# Design review: a minibinder for a Papaver atlanticum SKP1 protein

The target is the SKP1 component POZ domain-containing protein from Papaver atlanticum.

Target sequence: MSAAPAKMITLNSSDEESFVIEESIALQSKTLEHMITDKEIDENTIIYLTKYIRGNTLAKVIAYLNKHGEAEIGNEDKKIWGAQFMKFDVRTNTKLLFDMSMAAYFLNIKGLMDLKDKK

Starting binder sequence: MTVKELLDAFAKELDKSADNLFEGVESEEELDRKLDKFFGIAFSMLKFNAESELGATDEDIEQLKKDMEKLKKRIRKKLLKKLKKKNN

Co-folded model of the target and the binder:
């Protein structure tokens, strides 16, 4: 008997790009967790992110979530990857920095809050 | 680019998005919680990039923190005024 397959969800960005991720990865976001709980989610269900999360921003968020969801990654690797997520060329991309701040706020990402609270 | 210029550019984006970002807030307490949440994230992002990209000093970061508190108060005042008019 094989293990049950991972449950997948589909996310649509505000500009209608589609991303398929494991439900377990999505649960790092309190907002997505809440939406999943409020709907009967199956592999045909699409969650629409209509609040200003464009596809290029969502792609970066998903890359972060995938890396931090890996069971084998150590704390030092999570710290390095988190820093890479936060780094922008601010001379040309202040809007992207703002858009990422807004996405983190809207999605309420648990791991990103840990980076904020460094002692 | 200076840390002040970075914050000014960020503030322009926030001014455009504030109504949408905090849409549906129904109480002063809820507004304050959500403002604190957003500004906590924003400070972390701005501080990291000011240090890594602009060579910000500890003095620059202390000034950034003060300027962000002023920005939060300005946005709060604007949004609270709208909340009170909606409740009339």
């Amino acid at each position: 008997m094989s293990a049950a397959p991972a449950k997948m969800i589909t996310l649509n960005s505000s500009d209608e790009e589609s991303f398929v991720i494991e439900e377990s990865i999505a649960l790092q976001s309190k907002t997505l967790e809440h939406m999943i709980t409020d709907k009967e989610i199956d592999e045909n269900t699409i969650i629409y992110l209509t609040k200003y999360i464009r596809g290029n921003t969502l792609a970066k968020v998903i890359a972060y979530l995938n890396k931090h969801g890996e069971a084998e990654i150590g704390n030092e690797d999570k710290k390095i990857w988190g820093a890479q997520f936060m780094k922008f060329d601010v001379r040309t991309n202040t809007k992207l920095l703002f858009d990422m701040s807004m996405a983190a706020y809207f999605l309420n990402i648990k791991g990103l809050m840990d980076l904020k609270d460094k002692k | 680019m200076t840390v002040k210029e970075l914050l000014d550019a960020f503030a322009k984006e926030l001014d455009k998005s504030a109504d949408n970002l905090f849409e549906g807030v129904e109480s002063e307490e809820e507004l304050d919680r959500k403002l604190d949440k957003f500004f906590g994230i924003a400070f972390s992002m701005l501080k990291f990039n000011a240090e890594s990209e602009l060579g910000a000093t500890d003095e620059d970061i202390e000034q950034l923190k003060k300027d962000m508190e002023k920005l939060k108060k300005r946005i709060r005042k604007k949004l609270l005024k709208k909340l009170k008019k909606k409740n009339n």

All structures and outcomes here are computed by a predictive model, with nothing measured in the lab.

Candidate 1. Glu53Asp, in the binder's second helix, leaves predicted affinity essentially unchanged. The shorter acid keeps the salt bridge to target Lys87 and gains a hydrogen bond to the Val90 backbone, but sits near the like charge of Asp89. These effects may cancel, and the starting design remains the incumbent.

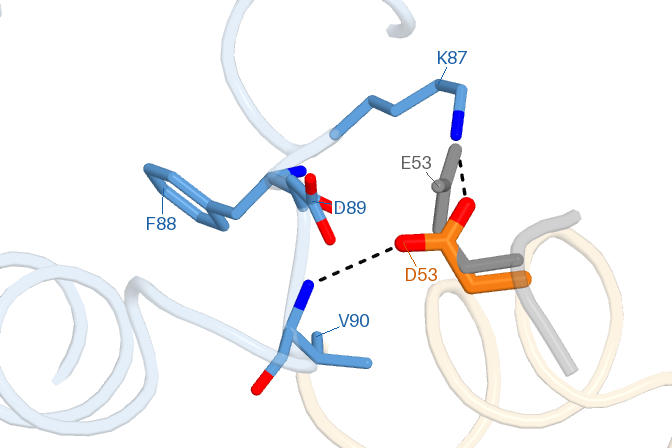
Glu53Asp beside target Lys87, Asp89 and Val90, with the old side chain gray, the new one orange and target residues blue. Throughout, dashed lines are the polar contacts of just the one model drawn; the text counts only contacts that most of the models share.

Candidate 2. Asn20Ile in the first helix and Gly40Asp in the second together rank level with the incumbent. Ile20 adds target Phe106 to the existing Tyr52 contact, and Asp40 forms a salt bridge with target Lys116, which glycine only grazed. The extra contacts bring no clear benefit, and neither substitution is kept.

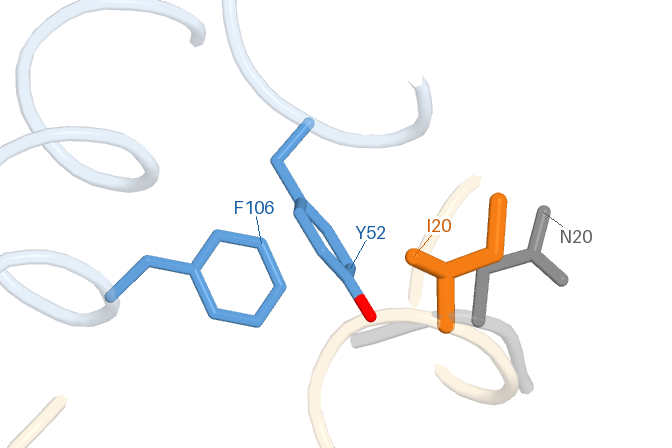
Asn20Ile with target Tyr52 and Phe106.

Candidate 3. Glu13Lys and Phe22Gln, both in the first helix, are predicted to be tolerated but are not adopted. Lys13 still lies against target Lys95 and Phe98 and adds Thr94, suggesting that the side chain's carbon stem matters more than its charge. Gln22 gives up the phenylalanine's contact with target Tyr105.

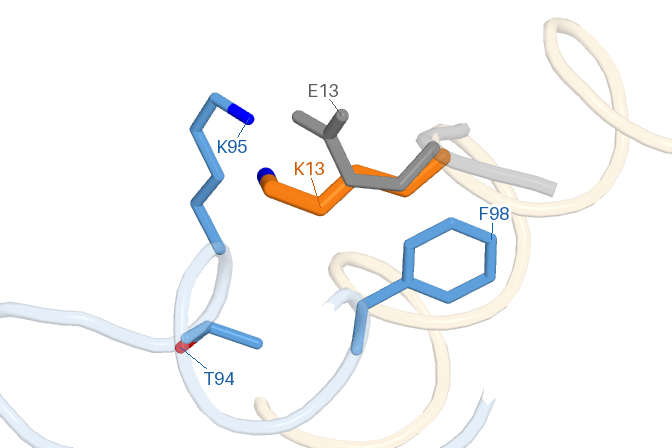
Glu13Lys with target Thr94, Lys95 and Phe98.

Candidate 4. Asn20Thr with Leu21Pro makes no real difference to the ranking. Thr20 stays against target Tyr52, while Pro21 retains Met102 and Tyr105 and hydrogen-bonds to the latter through its backbone. Proline usually disrupts helices, but may be accommodated this near the first helix's end. The incumbent stands.

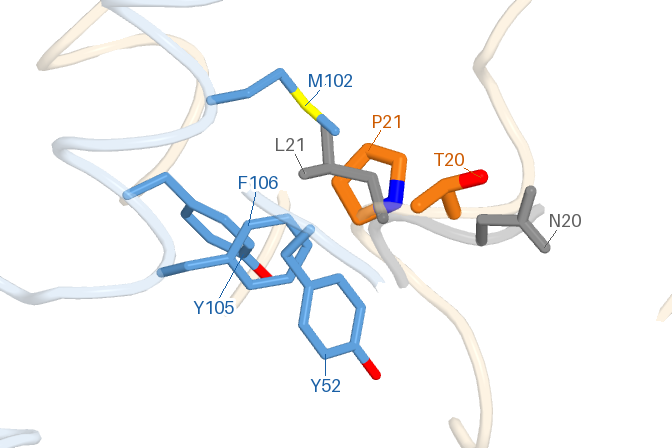
Leu21Pro and Asn20Thr with target Tyr52, Met102, Tyr105 and Phe106.

Candidate 5. With Phe10Ser in the first helix and Leu54Trp in the second, predicted affinity decreases. Phe10 covered target Leu97, Phe98 and Ser101, whereas serine reaches only Phe98. Trp54 meets target Arg91 instead of Val90. Lost hydrophobic coverage is a plausible cause, though either substitution could be responsible, and both are dropped.

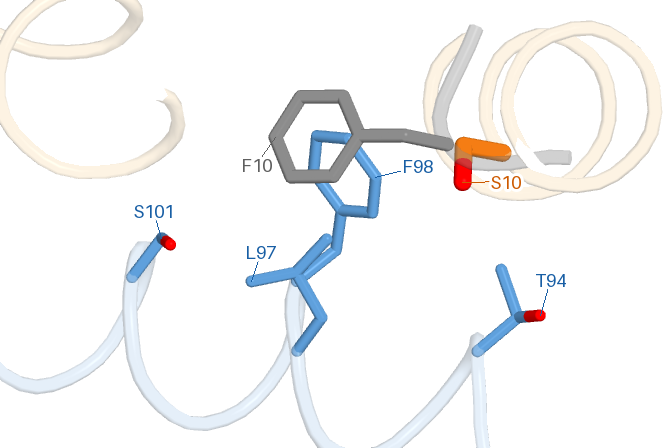
Phe10Ser with target Thr94, Leu97, Phe98 and Ser101.

Candidate 6. Ala9Val ranks about the same as the incumbent and is set aside. Both side chains rest against target Thr94 from the first helix, so the added bulk finds no new partner.

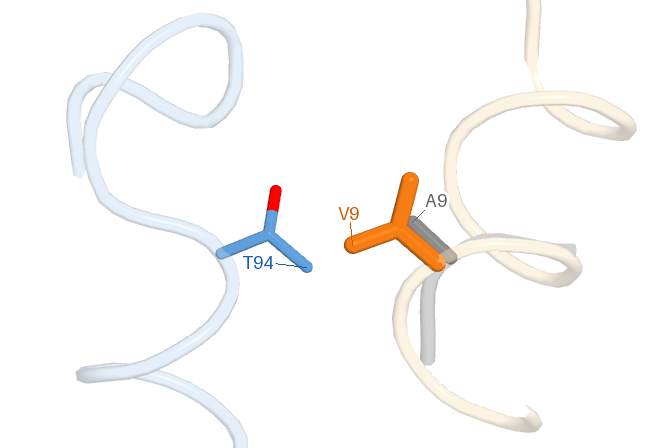
Ala9Val with target Thr94.

Candidate 7. Phe48Gln, in the second helix, is predicted to be tolerated, without displacing the incumbent. The ring touched target Ala83, Met86 and Lys87, and glutamine keeps only Met86. An aromatic side chain appears dispensable here.

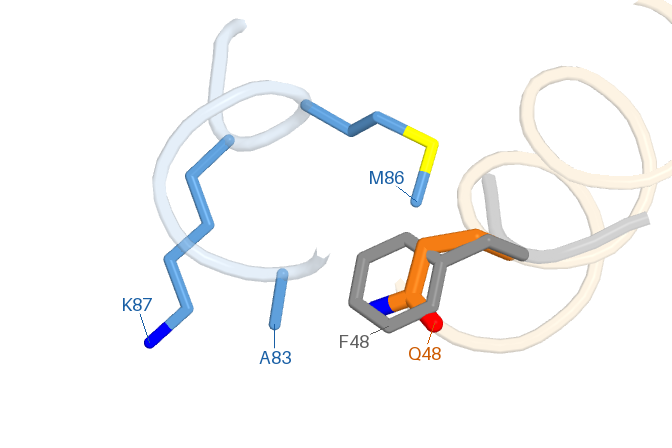
Phe48Gln with target Ala83, Met86 and Lys87.

Candidate 8. Phe22Tyr has no appreciable effect on predicted affinity and is not retained. Like glutamine before it, tyrosine makes no consistent target contact, so the original interaction with target Tyr105 probably contributes little.

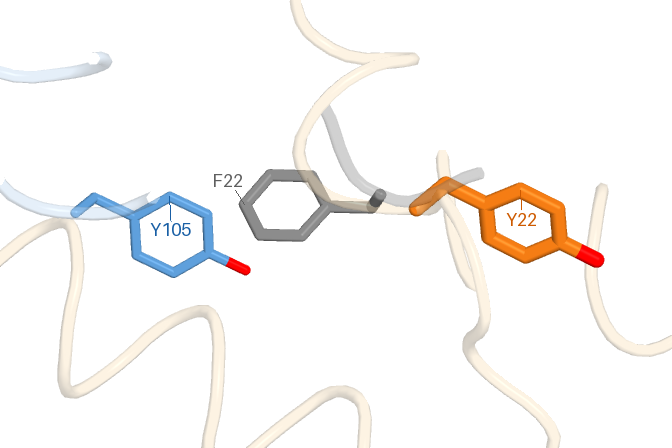
Phe22Tyr with target Tyr105.

Candidate 9. Asn20Arg and Glu53Ala together leave the ranking where it was. Arg20 keeps target Tyr52 and adds a hydrogen bond to the Lys51 backbone, while Ala53 loses the salt bridge to target Lys87. Either that bridge is worth little or the new bond offsets its loss. Neither substitution goes forward.

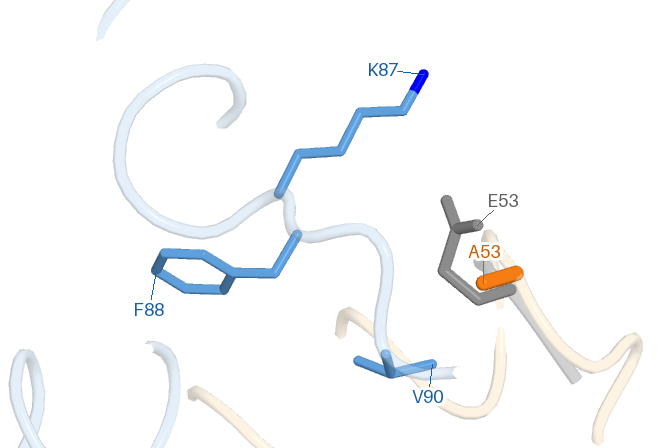
Glu53Ala with target Lys87, Phe88 and Val90.

Candidate 10. Ser44Arg and Leu54Phe, both in the second helix, are predicted to be neutral as a pair, so the incumbent stays. Position 44 moves from target Lys116 to Leu115, and Phe54 preserves the hydrophobic contact with target Val90 that tryptophan lost.

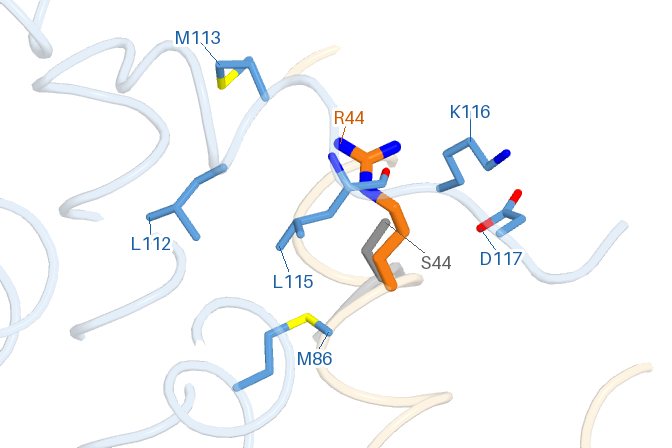
Ser44Arg with target Leu115, Lys116 and nearby residues.

Candidate 11. Phe10Tyr with Phe48Leu ranks higher. Tyr10 keeps a ring against target Leu97 and Phe98, and its hydroxyl can account for a new hydrogen bond to Ser101. Leu48 holds target Ala83 and Met86 and trades Lys87 for Leu115, whose backbone now hydrogen-bonds with binder Ser44. Both substitutions seem to suit their surroundings, but their contributions cannot be separated. This design becomes the incumbent.

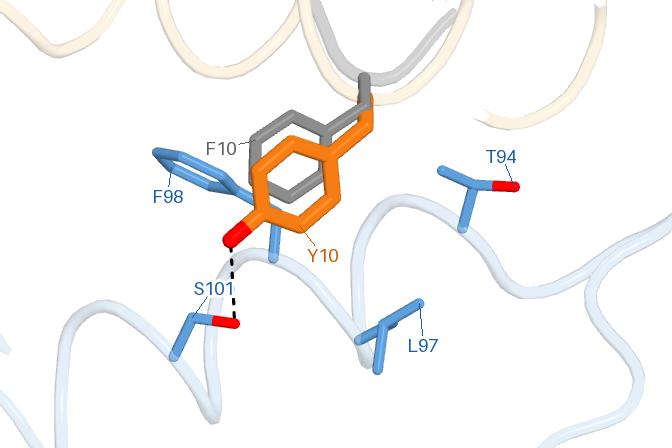
Phe10Tyr with target Thr94, Leu97, Phe98 and Ser101.

Candidate 12. Met45Phe, in the second helix, increases predicted affinity. Methionine sat among target Met86, Leu97, Met100, Ser101 and Leu112. Phenylalanine keeps the first four and exchanges Leu112 for Phe88 and Leu115. A broad, rigid ring probably fills this largely hydrophobic pocket better than a flexible chain. The gain belongs to this single substitution, which joins the incumbent.

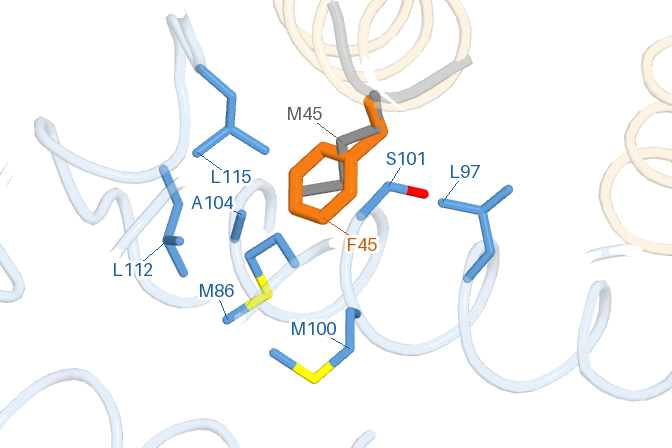
Met45Phe among target Met86, Leu97, Met100, Ser101 and Leu115.

Candidate 13. Ala9Asp in the first helix and Lys34Leu in the second rank on a par with the incumbent and are not kept. Asp9 touches target Thr94 as alanine did, and Leu34, like the lysine, only brushes target Tyr105. Both positions look peripheral.

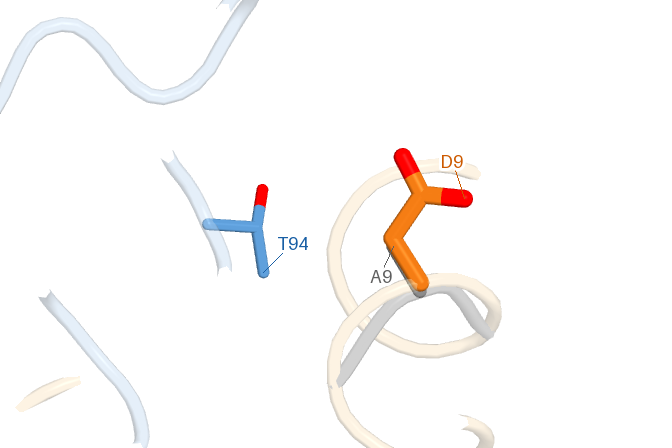
Ala9Asp with target Thr94.

Candidate 14. Ile41Asn with Asn49Trp, both in the second helix, is predicted to be severely damaging. Ile41 lay against target Ser101, Ala104, Tyr105 and Met113. Asparagine keeps Met113 and hydrogen-bonds to the Ser101 backbone, but leaves the other two. Trp49 touches target Met86 and Val90 while forfeiting Asn49's hydrogen bonds to the Met86 and Phe88 backbone. Hydrophobic and polar anchoring seem to suffer together, and the pair is discarded.

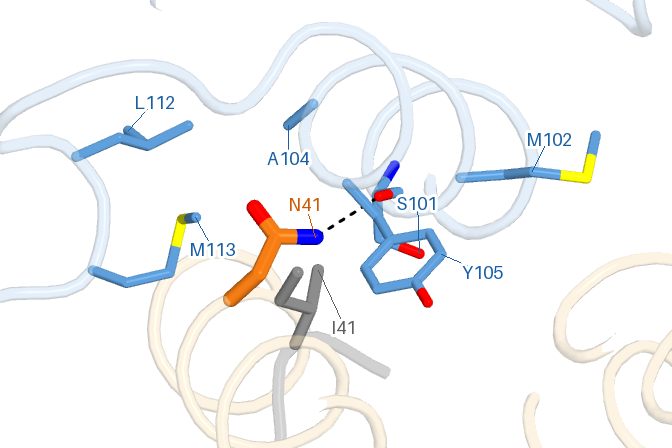
Ile41Asn with target Ser101, Ala104, Tyr105 and Met113.

Candidate 15. Ser17Val, in the first helix, combined with Ile41Asn ranks worse and is also dropped. Position 17 shifts from target Phe98 to Tyr52, and Asn41 again loses Ala104 and Tyr105. The two declines suggest that position 41 favors a hydrophobic side chain, and the steeper earlier one hints at an added cost from Asn49Trp. Neither substitution is tested alone, however.

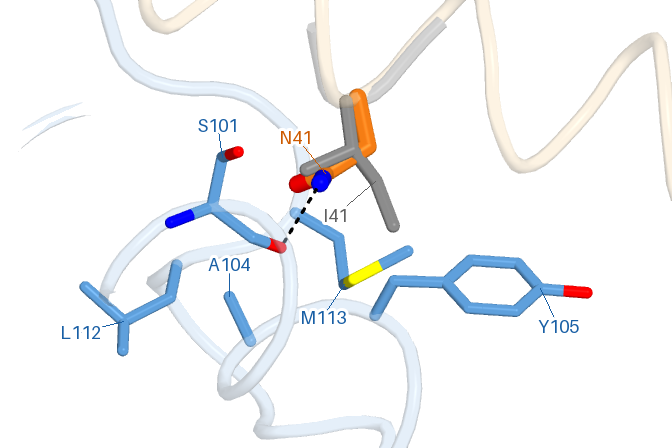
Ile41Asn with target Ser101, Ala104, Tyr105, Leu112 and Met113.

Candidate 16. Glu13Arg and Leu21Phe leave predicted affinity about level, and the incumbent holds. Arg13 keeps target Lys95 and Phe98, again suggesting indifference to charge. Phe21 adds target Tyr52 to Met102, Tyr105 and Phe106, but loses the bond that Leu21's backbone makes to Tyr105 in the incumbent.

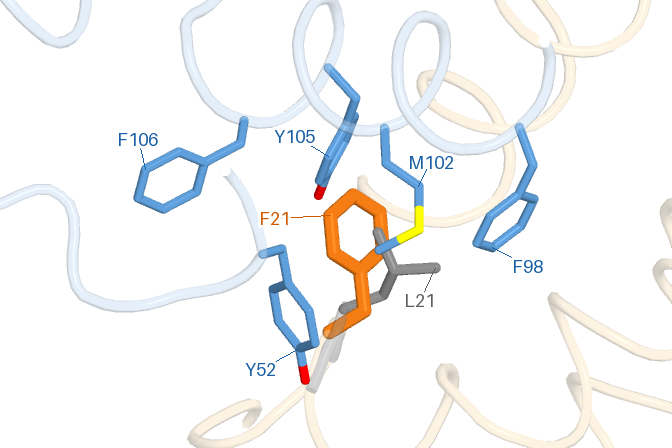
Leu21Phe with target Tyr52, Met102, Tyr105 and Phe106.

Candidate 17. Leu46Thr, in the second helix, is predicted to be tolerated and is not carried forward. In the incumbent, Leu46 only skims target Leu97, and threonine does the same, so there is little interface to lose.

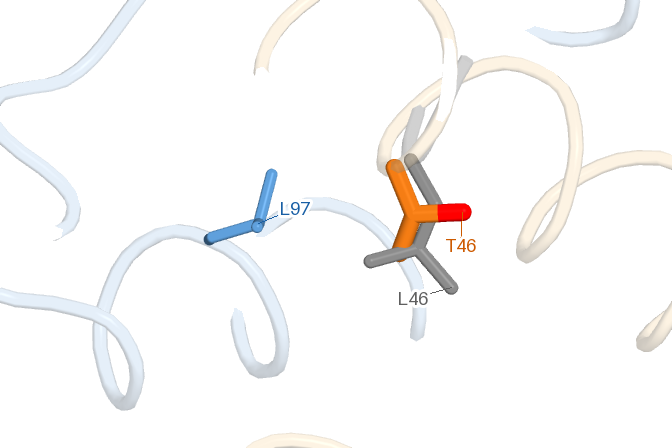
Leu46Thr with target Leu97.

Candidate 18. Met1Ser, at the binder's N-terminus, with Leu21Arg is predicted to be advantageous. Ser1 gives up the methionine's contacts with target Val90 and Arg91. Arg21 keeps target Met102 but leaves Tyr105 and Phe106 for Tyr52, hydrogen-bonding to its backbone, while binder Phe22 regains Tyr105. A long side chain with a donor at its tip may suit this target loop, though Met1Ser could share the credit. Both enter the incumbent.

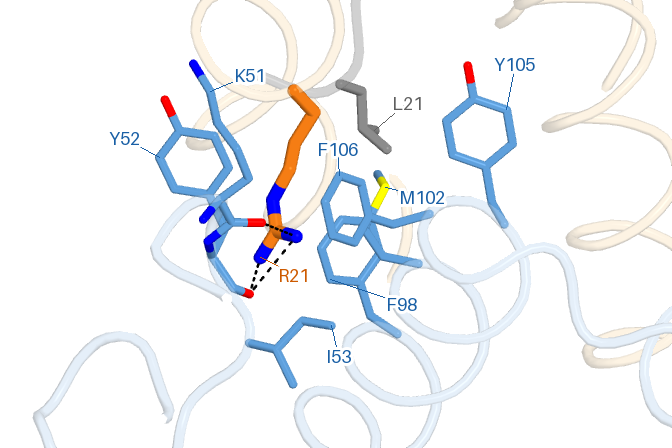
Leu21Arg with target Tyr52, Met102, Tyr105 and Phe106.

Candidate 19. Arg21Lys ranks alongside the incumbent, so arginine stays. Lysine keeps target Met102 and the hydrogen bond to the Tyr52 backbone, and adds one to the Lys51 backbone, though it no longer lies against Tyr52. Either long, basic side chain appears able to serve.

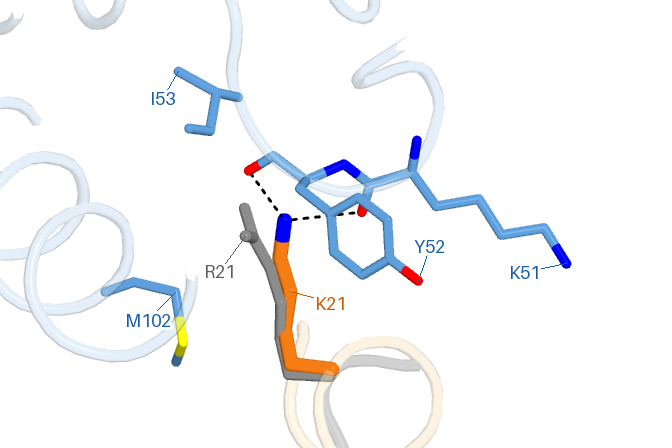
Arg21Lys with target Lys51, Tyr52 and Met102.

The best design overall is candidate 18, carrying Met1Ser, Phe10Tyr, Leu21Arg, Met45Phe and Phe48Leu. It ranks far higher than the starting design, and its interface is predicted with confidence.

Final binder sequence: STVKELLDAYAKELDKSADNRFEGVESEEELDRKLDKFFGIAFSFLKLNAESELGATDEDIEQLKKDMEKLKKRIRKKLLKKLKKKNN

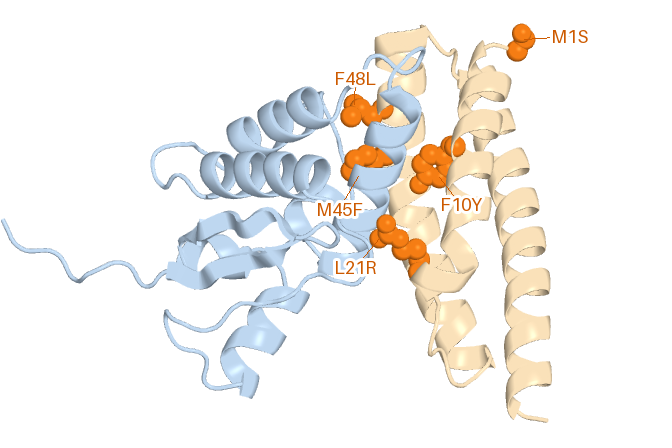
The final complex, with the target pale blue, the binder pale orange and the substituted side chains as orange spheres.

The predictions favor a hydrophobic center with hydrogen bonds around it. The clearest preference is for phenylalanine over methionine at binder position 45, among target Met86, Met100, Ala104 and Leu115. Evidence from paired substitutions supports isoleucine at 41, against target Ala104, Tyr105 and Met113, and an aromatic at 10, over target Leu97 and Phe98, where tyrosine can also bond to Ser101. Leucine fits at 48, although that position appears more permissive.

For polar contacts, the predictions favor keeping binder Asn49, which bonds to the target backbone at Met86 and Phe88, and placing arginine or lysine at 21 to reach the backbone of target Tyr52. The substitutions tried at binder positions 9, 13, 20, 22, 34, 46 and 53 make little difference, and the added salt bridge from 40 shows no gain. The ones to avoid, each seen only in a lower-ranking pair, are serine at 10, asparagine at 41, tryptophan at 49 or 54, and possibly valine at 17.